Side-chain replacements in an antibody Fv against YhbY

The target is the ribosome assembly RNA-binding protein YhbY from a Tissierellia bacterium.

Target sequence: MLHPKQRAYLKKKAHHLDPVLHIGKSGLSQSFLNELDQALEKHELIKLRLLDNSPFDFAEQMEDLLRESRSEFVSRVGKTLVLYRKSFSLKPEERLLLPPVKK

Starting Fv, with heavy and light chains each numbered sequentially: VH: EVQLQESGPGLVKPGGSLSLSCAASGFTFSNYWMSWVRQTPERGLEWVAYISASGRPYYAPSTVKGRFTVSRDNAKNTLYLQMNSLTSEDTAVYYCAADDSPNPTPFIYWGQGTLVTVSS VL: DIQMTQSPASLSASVGDRVTITCRASENIDDDLAWYQQKPGKSPKLLVYNADNLEEGVPSRFSGSGSGTDFSLTISSLQPEDFATYYCQHFNPRSATFGSGTKLEIK

Computed backbone of the complex, before any changes:
Amino acid sequence: MLHPKQRAYLKKKAHHLDPVLHIGKSGLSQSFLNELDQALEKHELIKLRLLDNSPFDFAEQMEDLLRESRSEFVSRVGKTLVLYRKSFSLKPEERLLLPPVKK
Amino acid sequence: EVQLQESGPGLVKPGGSLSLSCAASGFTFSNYWMSWVRQTPERGLEWVAYISASGRPYYAPSTVKGRFTVSRDNAKNTLYLQMNSLTSEDTAVYYCAADDSPNPTPFIYWGQGTLVTVSS
Amino acid sequence: DIQMTQSPASLSASVGDRVTITCRASENIDDDLAWYQQKPGKSPKLLVYNADNLEEGVPSRFSGSGSGTDFSLTISSLQPEDFATYYCQHFNPRSATFGSGTKLEIK
Repeated sequence: MLHPKQRAYLKKKAHHLDPVLHIGKSGLSQSFLNELDQALEKHELIKLRLLDNSPFDFAEQMEDLLRESRSEFVSRVGKTLVLYRKSFSLKPEERLLLPPVKK
Repeated sequence: EVQLQESGPGLVKPGGSLSLSCAASGFTFSNYWMSWVRQTPERGLEWVAYISASGRPYYAPSTVKGRFTVSRDNAKNTLYLQMNSLTSEDTAVYYCAADDSPNPTPFIYWGQGTLVTVSS
Repeated sequence: DIQMTQSPASLSASVGDRVTITCRASENIDDDLAWYQQKPGKSPKLLVYNADNLEEGVPSRFSGSGSGTDFSLTISSLQPEDFATYYCQHFNPRSATFGSGTKLEIK
């Protein structure tokens, strides 16, 4: 789970990202979930857009999305959602370096 | 209380097939990722497969040869492993396991294990 | 692929001894490491998660440490019931890798 300092860092890093995926009228279909999994493995930090015709409901389905993708919630502004997941498909030098937290 | 129970032991000739099942209780099965882990005295514990809450599979590289298929039936609270083209190297105790979804964690719940023997 | 190198393969010690078992990852895995205890004829039992967090119900004589690539499990005062095999494990959202195990025998 992200520490608040790490979440703030990722929020800033995501500010200028363009959405790489859209949640359309099929909602959380297997096709969408497969694309989401691949995008998280490739980029770690991604921005999603909820399309107007989508049946996806943030209040009812956000936890299902996070459980299924095993991603961390970073931020939401309106219909835009930012997610993070560390990727071991990337080389160590390609991964995002999160701010360290005290133990 | 969480309980995981694998199907009983199996004996199969090389080249044969076997299907394992794992009955789950004590938690909302459909919300959790599930796993198969196998063990021999020589190799110790070896992760075999994950399956997501919605049924998306992930396999260890050693099983990626297309011989094993993990699946689940959320209506029956049951996890499955189909094993085909078995060799003696597949002889092991097979465990079903669960981590604490929705946050990925190490395996906190384990079944008692079931012995699969592949003998010539 | 991440490899987990665990040492020693076996260890003999007396009741009351301080015992340390080590695990090394082939690359940085932050603190995504767990320790398990397995007694003969039993399933593995989680002892430590996220490198240094003790699972509920585990005796306080067990402790984990490390981050990055080098990790250890320490038993501060060995008890007769601690005779077991211990495994480290790297975990991530989609896969897992176990170390080869350390068999702890009591003299």

All structures and binding effects described here come from computation rather than measurement.

The first variant, heavy S52Y, underperforms the starting design in silico by a wide margin. Ser52, in CDR-H2, hydrogen bonds to Glu68 on a target helix. With tyrosine, the Fv cannot be placed reliably on the target, so no new contacts can be described. The ring is probably too bulky for a site where a small hydroxyl meets the carboxylate.

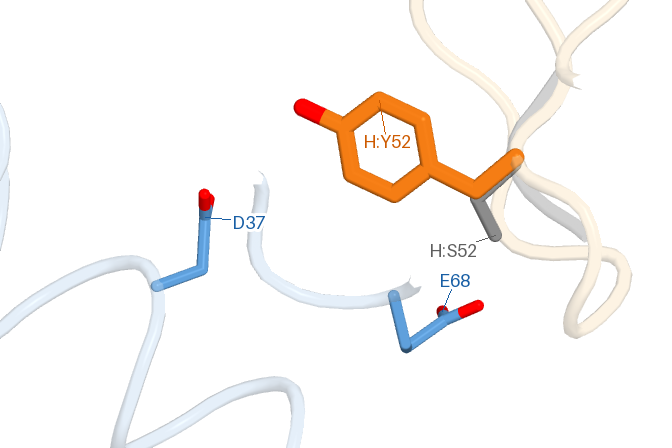
Heavy S52Y is laid onto the earlier design's pose near target Asp37 and Glu68, with the old side chain gray, the new one orange and target residues blue. These views use one predicted model apiece and draw its polar contacts as dashes; only those that persist from model to model count as bonds in the text.

With heavy D99S, predicted affinity decreases sharply. Asp99 in CDR-H3 forms a salt bridge with Arg70 in a target loop, and the serine variant yields no dependable model of the complex. Serine may be too short to maintain a polar link to the arginine.

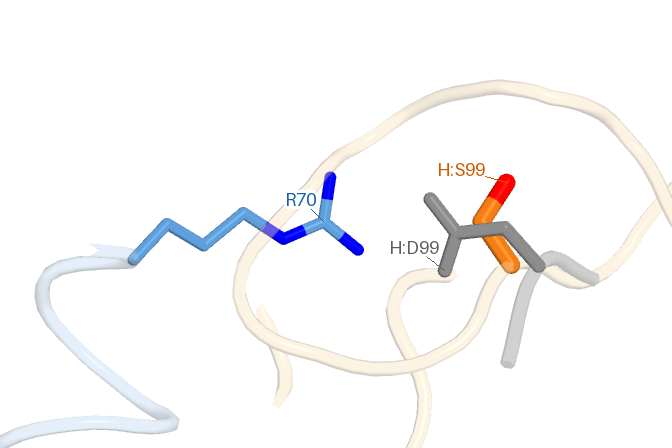
Heavy D99S is overlaid on the earlier design's pose beside target Arg70.

Heavy S54T leaves predicted binding essentially unchanged. Ser54 in CDR-H2 hydrogen bonds to target Gln30 and Glu68, and its backbone makes a further bond to Glu68. Threonine preserves these bonds and adds some packing against Glu68, apparently too little to matter. The starting design remains the running best.

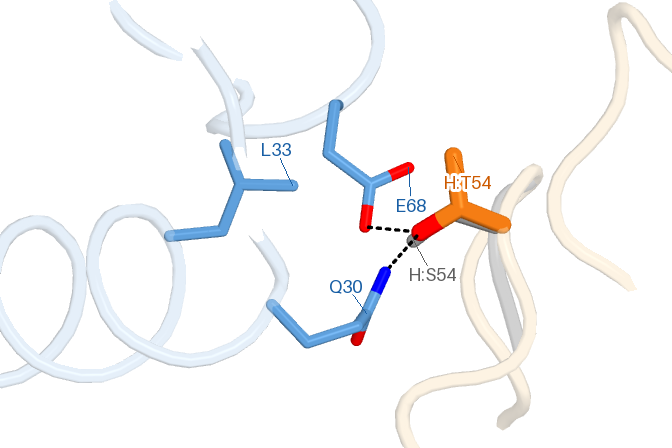
Heavy S54T is shown with target Gln30, Leu33 and Glu68.

Computed binding goes down with heavy R56F. Arg56 in CDR-H2 lies against target Gln30 and Leu33 and holds Glu68 through both a salt bridge and a hydrogen bond to its backbone. Phenylalanine gives all this up for a contact with target Asn34. Elsewhere, light Asp32 loses its salt bridge to target Lys86, while light Glu27 and Arg94 gain packing on target Phe88 and Arg85, respectively. The lost hold on Glu68 is the likeliest cost.

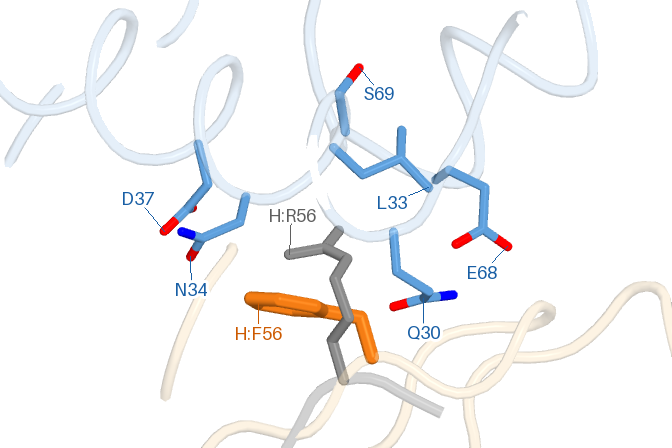
Heavy R56F appears among target Gln30, Leu33, Asn34, Asp37, Glu68 and Ser69.

Light N50T performs much like the running best in silico. Asn50 in CDR-L2 only grazes Lys103, the target's last residue, and threonine makes no persistent contact. There seems to be little to lose at this edge of the interface.

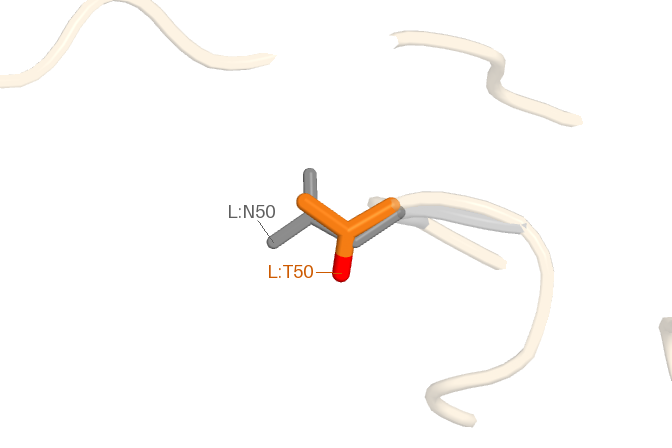
Light N50T is shown with no target residue near enough to draw.

For heavy S54R, predicted affinity holds about level. Arginine gives up the serine's side-chain hydrogen bonds, but bonds to the backbone of target Leu28 and packs against Glu68, while its own backbone bonds to Gln30 and Glu68. The exchange appears even, suggesting that the hydroxyl is dispensable and that there is room for a large residue.

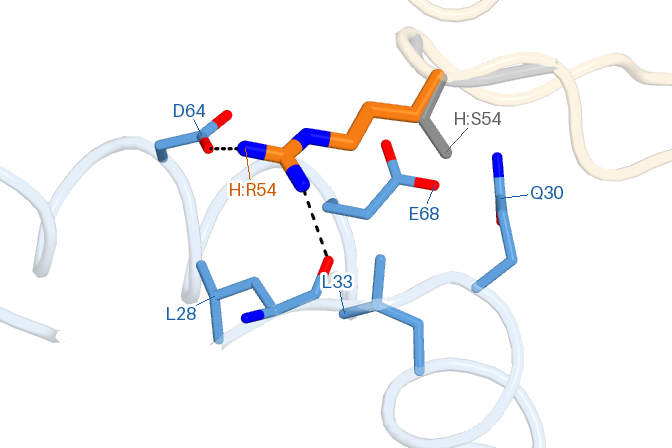
Heavy S54R is drawn with target Leu28, Gln30, Leu33, Asp64 and Glu68.

Predicted binding is reduced by heavy R56K. Lysine retains the positive charge, yet it hydrogen bonds to target Asn34 and rests against Asp37, abandoning the arginine's contacts with Gln30, Leu33 and Glu68. Taken with the phenylalanine result, this suggests that the site needs arginine's reach and its broad guanidinium group, which can donate several hydrogen bonds at once.

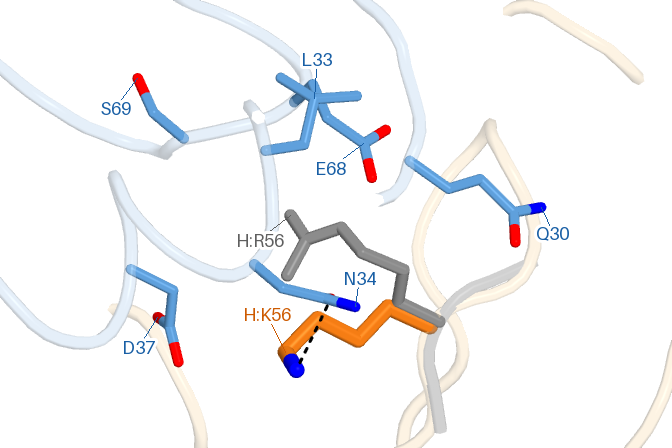
Heavy R56K is shown among target Gln30, Leu33, Asn34, Asp37, Glu68 and Ser69.

Heavy D99Q makes no appreciable difference to computed binding. Glutamine substitutes a hydrogen bond for the salt bridge to target Arg70. Other contacts lapse without evident cost: the heavy Ala53 backbone with target Glu68, light Glu27 with target Pro92, and light Asp32 with target Lys86. Since glutamine is tolerated and serine is not, reaching Arg70 with a hydrogen-bond acceptor seems to matter more than carrying a negative charge.

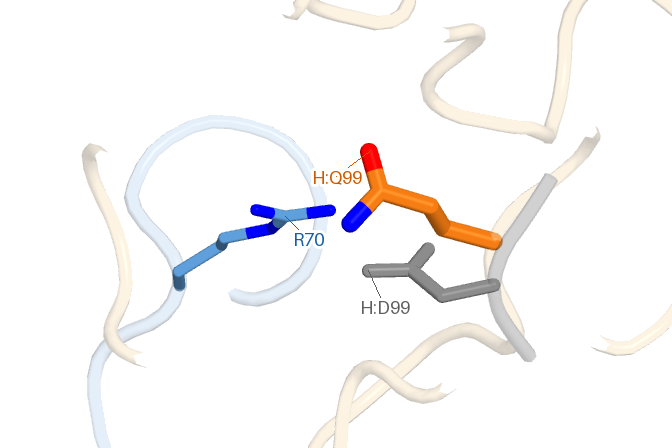
Heavy D99Q is shown beside target Arg70.

With light N92V, predicted binding is unchanged. Asn92 in CDR-L3 sits against the ring of Phe88 in a target loop, and valine does the same. This contact evidently accepts either a polar or a nonpolar side chain of modest size.

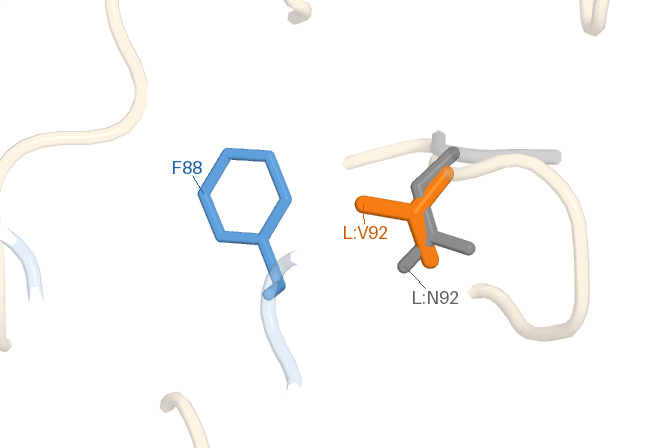
Light N92V is drawn next to target Phe88.

The heavy W33F variant underperforms in silico. Trp33 in CDR-H1 packs against target Arg70 and hydrogen bonds to the backbone of Arg67. Phenylalanine still packs on Arg70 and also touches Glu68, but it has no ring NH to donate. The missing hydrogen bond, perhaps together with the smaller ring, plausibly explains the drop, which a new bond from the heavy Ser54 backbone to target Gln30 does not make up for.

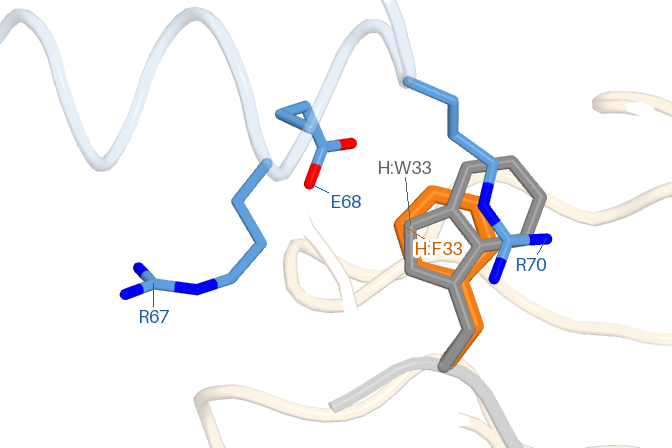
Heavy W33F is shown with target Arg67, Glu68 and Arg70.

Computed binding stays about the same with heavy P104E. Pro104 in CDR-H3 rests against target Arg70. Glutamate might be expected to pair with that arginine, but instead hydrogen bonds to the backbone of target Met1, apparently trading one modest contact for another.

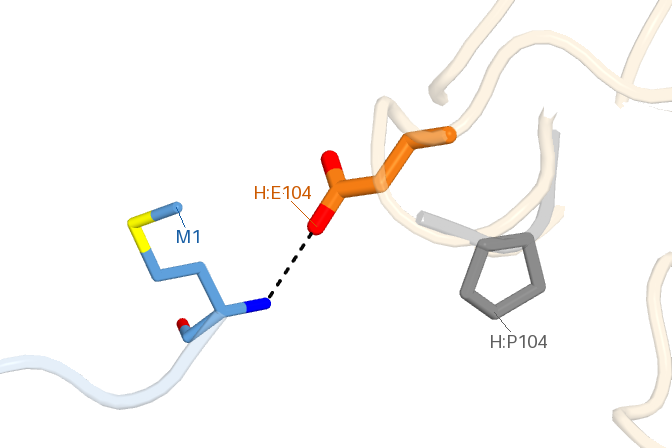
Heavy P104E is shown near target Met1, with the old binder laid onto the new pose.

Heavy S52D causes a large decrease in predicted affinity. The variant has no trustworthy modelled complex in which to follow the serine's hydrogen bond to target Glu68. Aspartate would presumably put a negative charge beside that glutamate and remove the donor it needs. Together with the tyrosine result, this points to a site that favors a small, neutral hydrogen-bond donor.

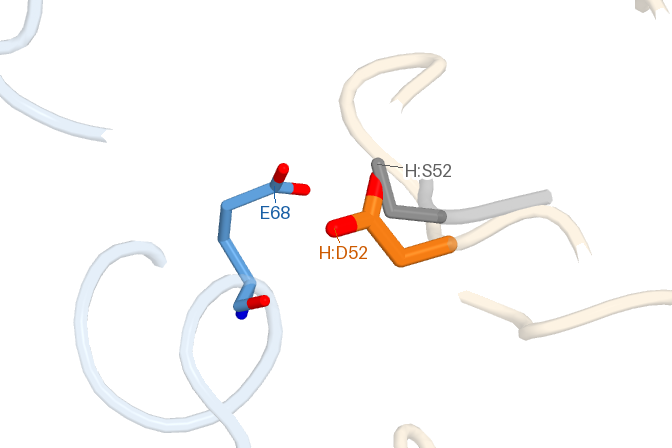
Heavy S54's neighbor in the loop is replaced in S52D, overlaid on the earlier design's pose beside target Glu68.

With heavy S54F, predicted affinity increases. Phenylalanine cannot make the serine's side-chain hydrogen bonds, but its backbone bonds to target Gln30 and Glu68, and it packs against Leu33, Asp64 and Glu68. Threonine and arginine packed only on Glu68, so the gain probably comes from covering more of these helices, including the hydrophobic Leu33. This variant becomes the running best, and S54F is carried forward.

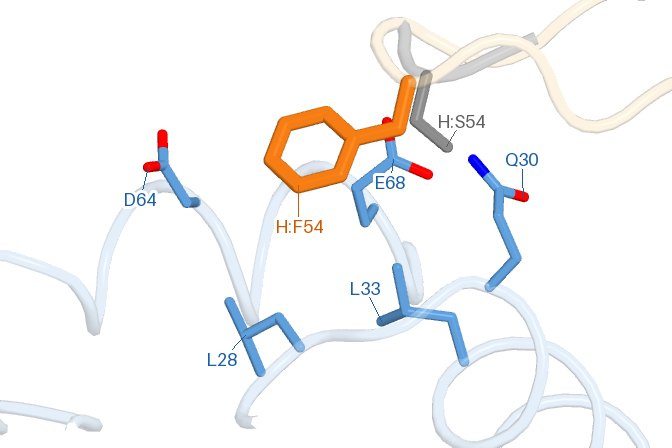
Heavy S54F is drawn with target Leu28, Gln30, Leu33, Asp64 and Glu68.

Light N28K neither outperforms nor underperforms the new running best in silico. Asn28 in CDR-L1 packs against target Pro92 and hydrogen bonds through its own backbone to target Arg95. Lysine keeps both contacts, neither of which seems to depend on the chemistry at the side chain's tip.

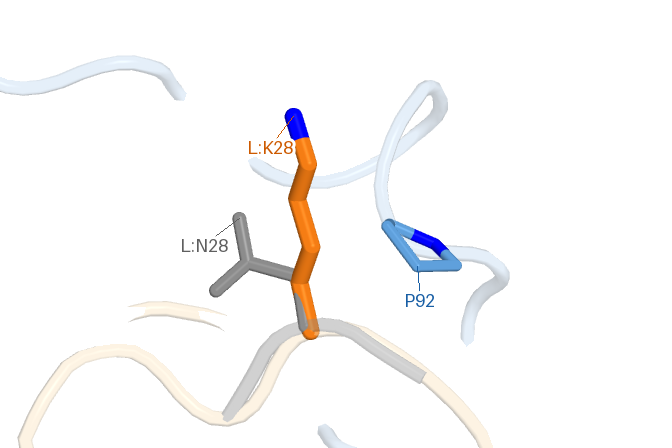
Light N28K is shown beside target Pro92.

Heavy P104E, now in the presence of Phe54, again leaves predicted binding unchanged. The proline's contact with target Arg70 gives way to packing on Met1 and a hydrogen bond to its backbone, but the new carboxylate lies close to Glu72 on a target strand. Heavy Ser101 gains a hydrogen bond and packing with Arg70, and heavy Arg56 gains packing on Glu68. Repulsion from Glu72 may offset these additions, although the replacement was equally neutral before. The running best keeps its proline.

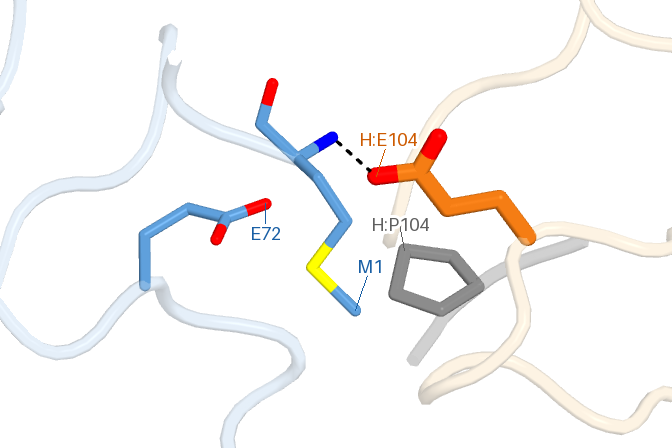
Heavy P104E appears with target Met1 and Glu72, with the old binder laid onto the new pose.

Heavy A53I outperforms the running best in silico. Ala53 in CDR-H2 contributes only a backbone hydrogen bond to target Glu68. Isoleucine retains it and packs against Asp64 and Glu68, while the adjacent heavy Phe54 now also reaches target Leu28. Even acidic residues have nonpolar carbons to pack against, and the closer fit probably outweighs the loss of a bond from the heavy Asn31 backbone to target Arg67. A53I joins S54F in the running best.

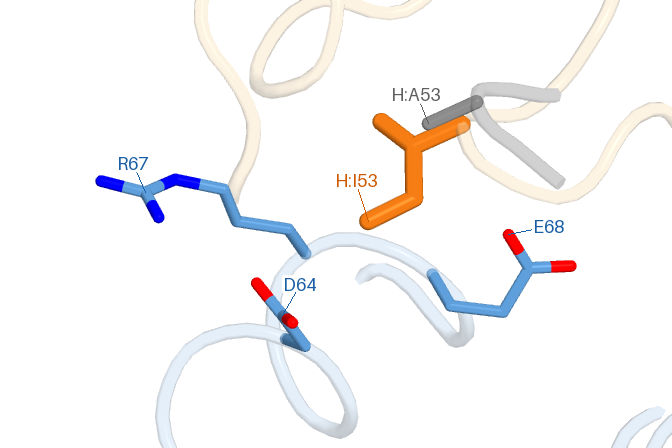
Heavy A53I is shown with target Asp64, Arg67 and Glu68.

Light I29E has little effect on computed binding. Ile29 in CDR-L1 packs against target Phe88, whereas glutamate hardly reaches the ring. Other light-chain residues also surround Phe88, which may explain why this contact can be spared. The replacement is not kept.

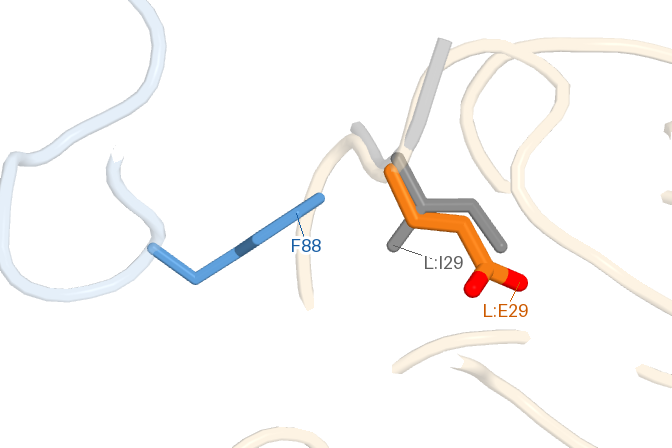
Light I29E is drawn near target Phe88.

The best design overall carries heavy A53I/S54F. Its predicted binding is greatly improved over the starting design, and its interface is modelled with confidence.

Final sequence: VH: EVQLQESGPGLVKPGGSLSLSCAASGFTFSNYWMSWVRQTPERGLEWVAYISIFGRPYYAPSTVKGRFTVSRDNAKNTLYLQMNSLTSEDTAVYYCAADDSPNPTPFIYWGQGTLVTVSS VL: DIQMTQSPASLSASVGDRVTITCRASENIDDDLAWYQQKPGKSPKLLVYNADNLEEGVPSRFSGSGSGTDFSLTISSLQPEDFATYYCQHFNPRSATFGSGTKLEIK

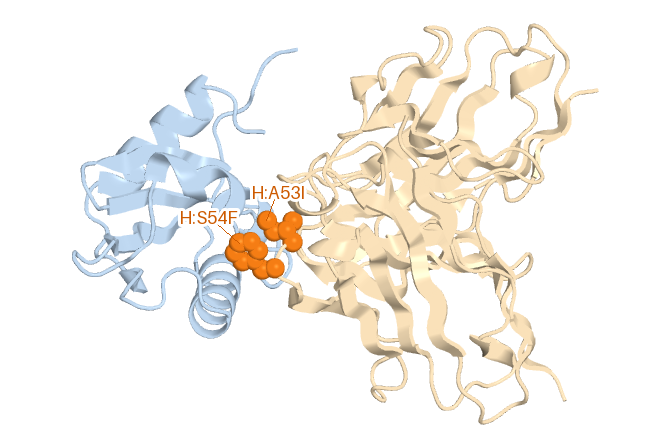
The whole final complex is shown with the target pale blue, the binder pale orange and the side chains that differ from the start as orange spheres.

The predictions favor a binder whose heavy chain holds target Glu68 and Arg70 with specific polar contacts. These call for a small neutral donor, serine, at heavy 52 and for arginine at heavy 56, which in the final model forms salt bridges with both Asp37 and Glu68. Heavy 33 favors tryptophan, which bonds to the Arg67 backbone while packing on Arg70, and heavy 99 favors an acceptor that reaches Arg70, such as aspartate or glutamine. Alongside these, isoleucine at heavy 53 and phenylalanine at heavy 54 increase predicted affinity, apparently by covering target Leu28, Leu33, Asp64 and Glu68 while preserving their backbone hydrogen bonds.

The light chain surrounds target Phe88 and forms salt bridges with target Asp37, Glu41, Lys86, Arg95 and Lys103, though the residues making those bridges were not varied. Light 28, 29, 50 and 92, like heavy 104, tolerate the replacements tried without a computed gain. The predictions argue against a bulky or acidic residue at heavy 52, serine at heavy 99, phenylalanine at heavy 33, and either lysine or phenylalanine at heavy 56.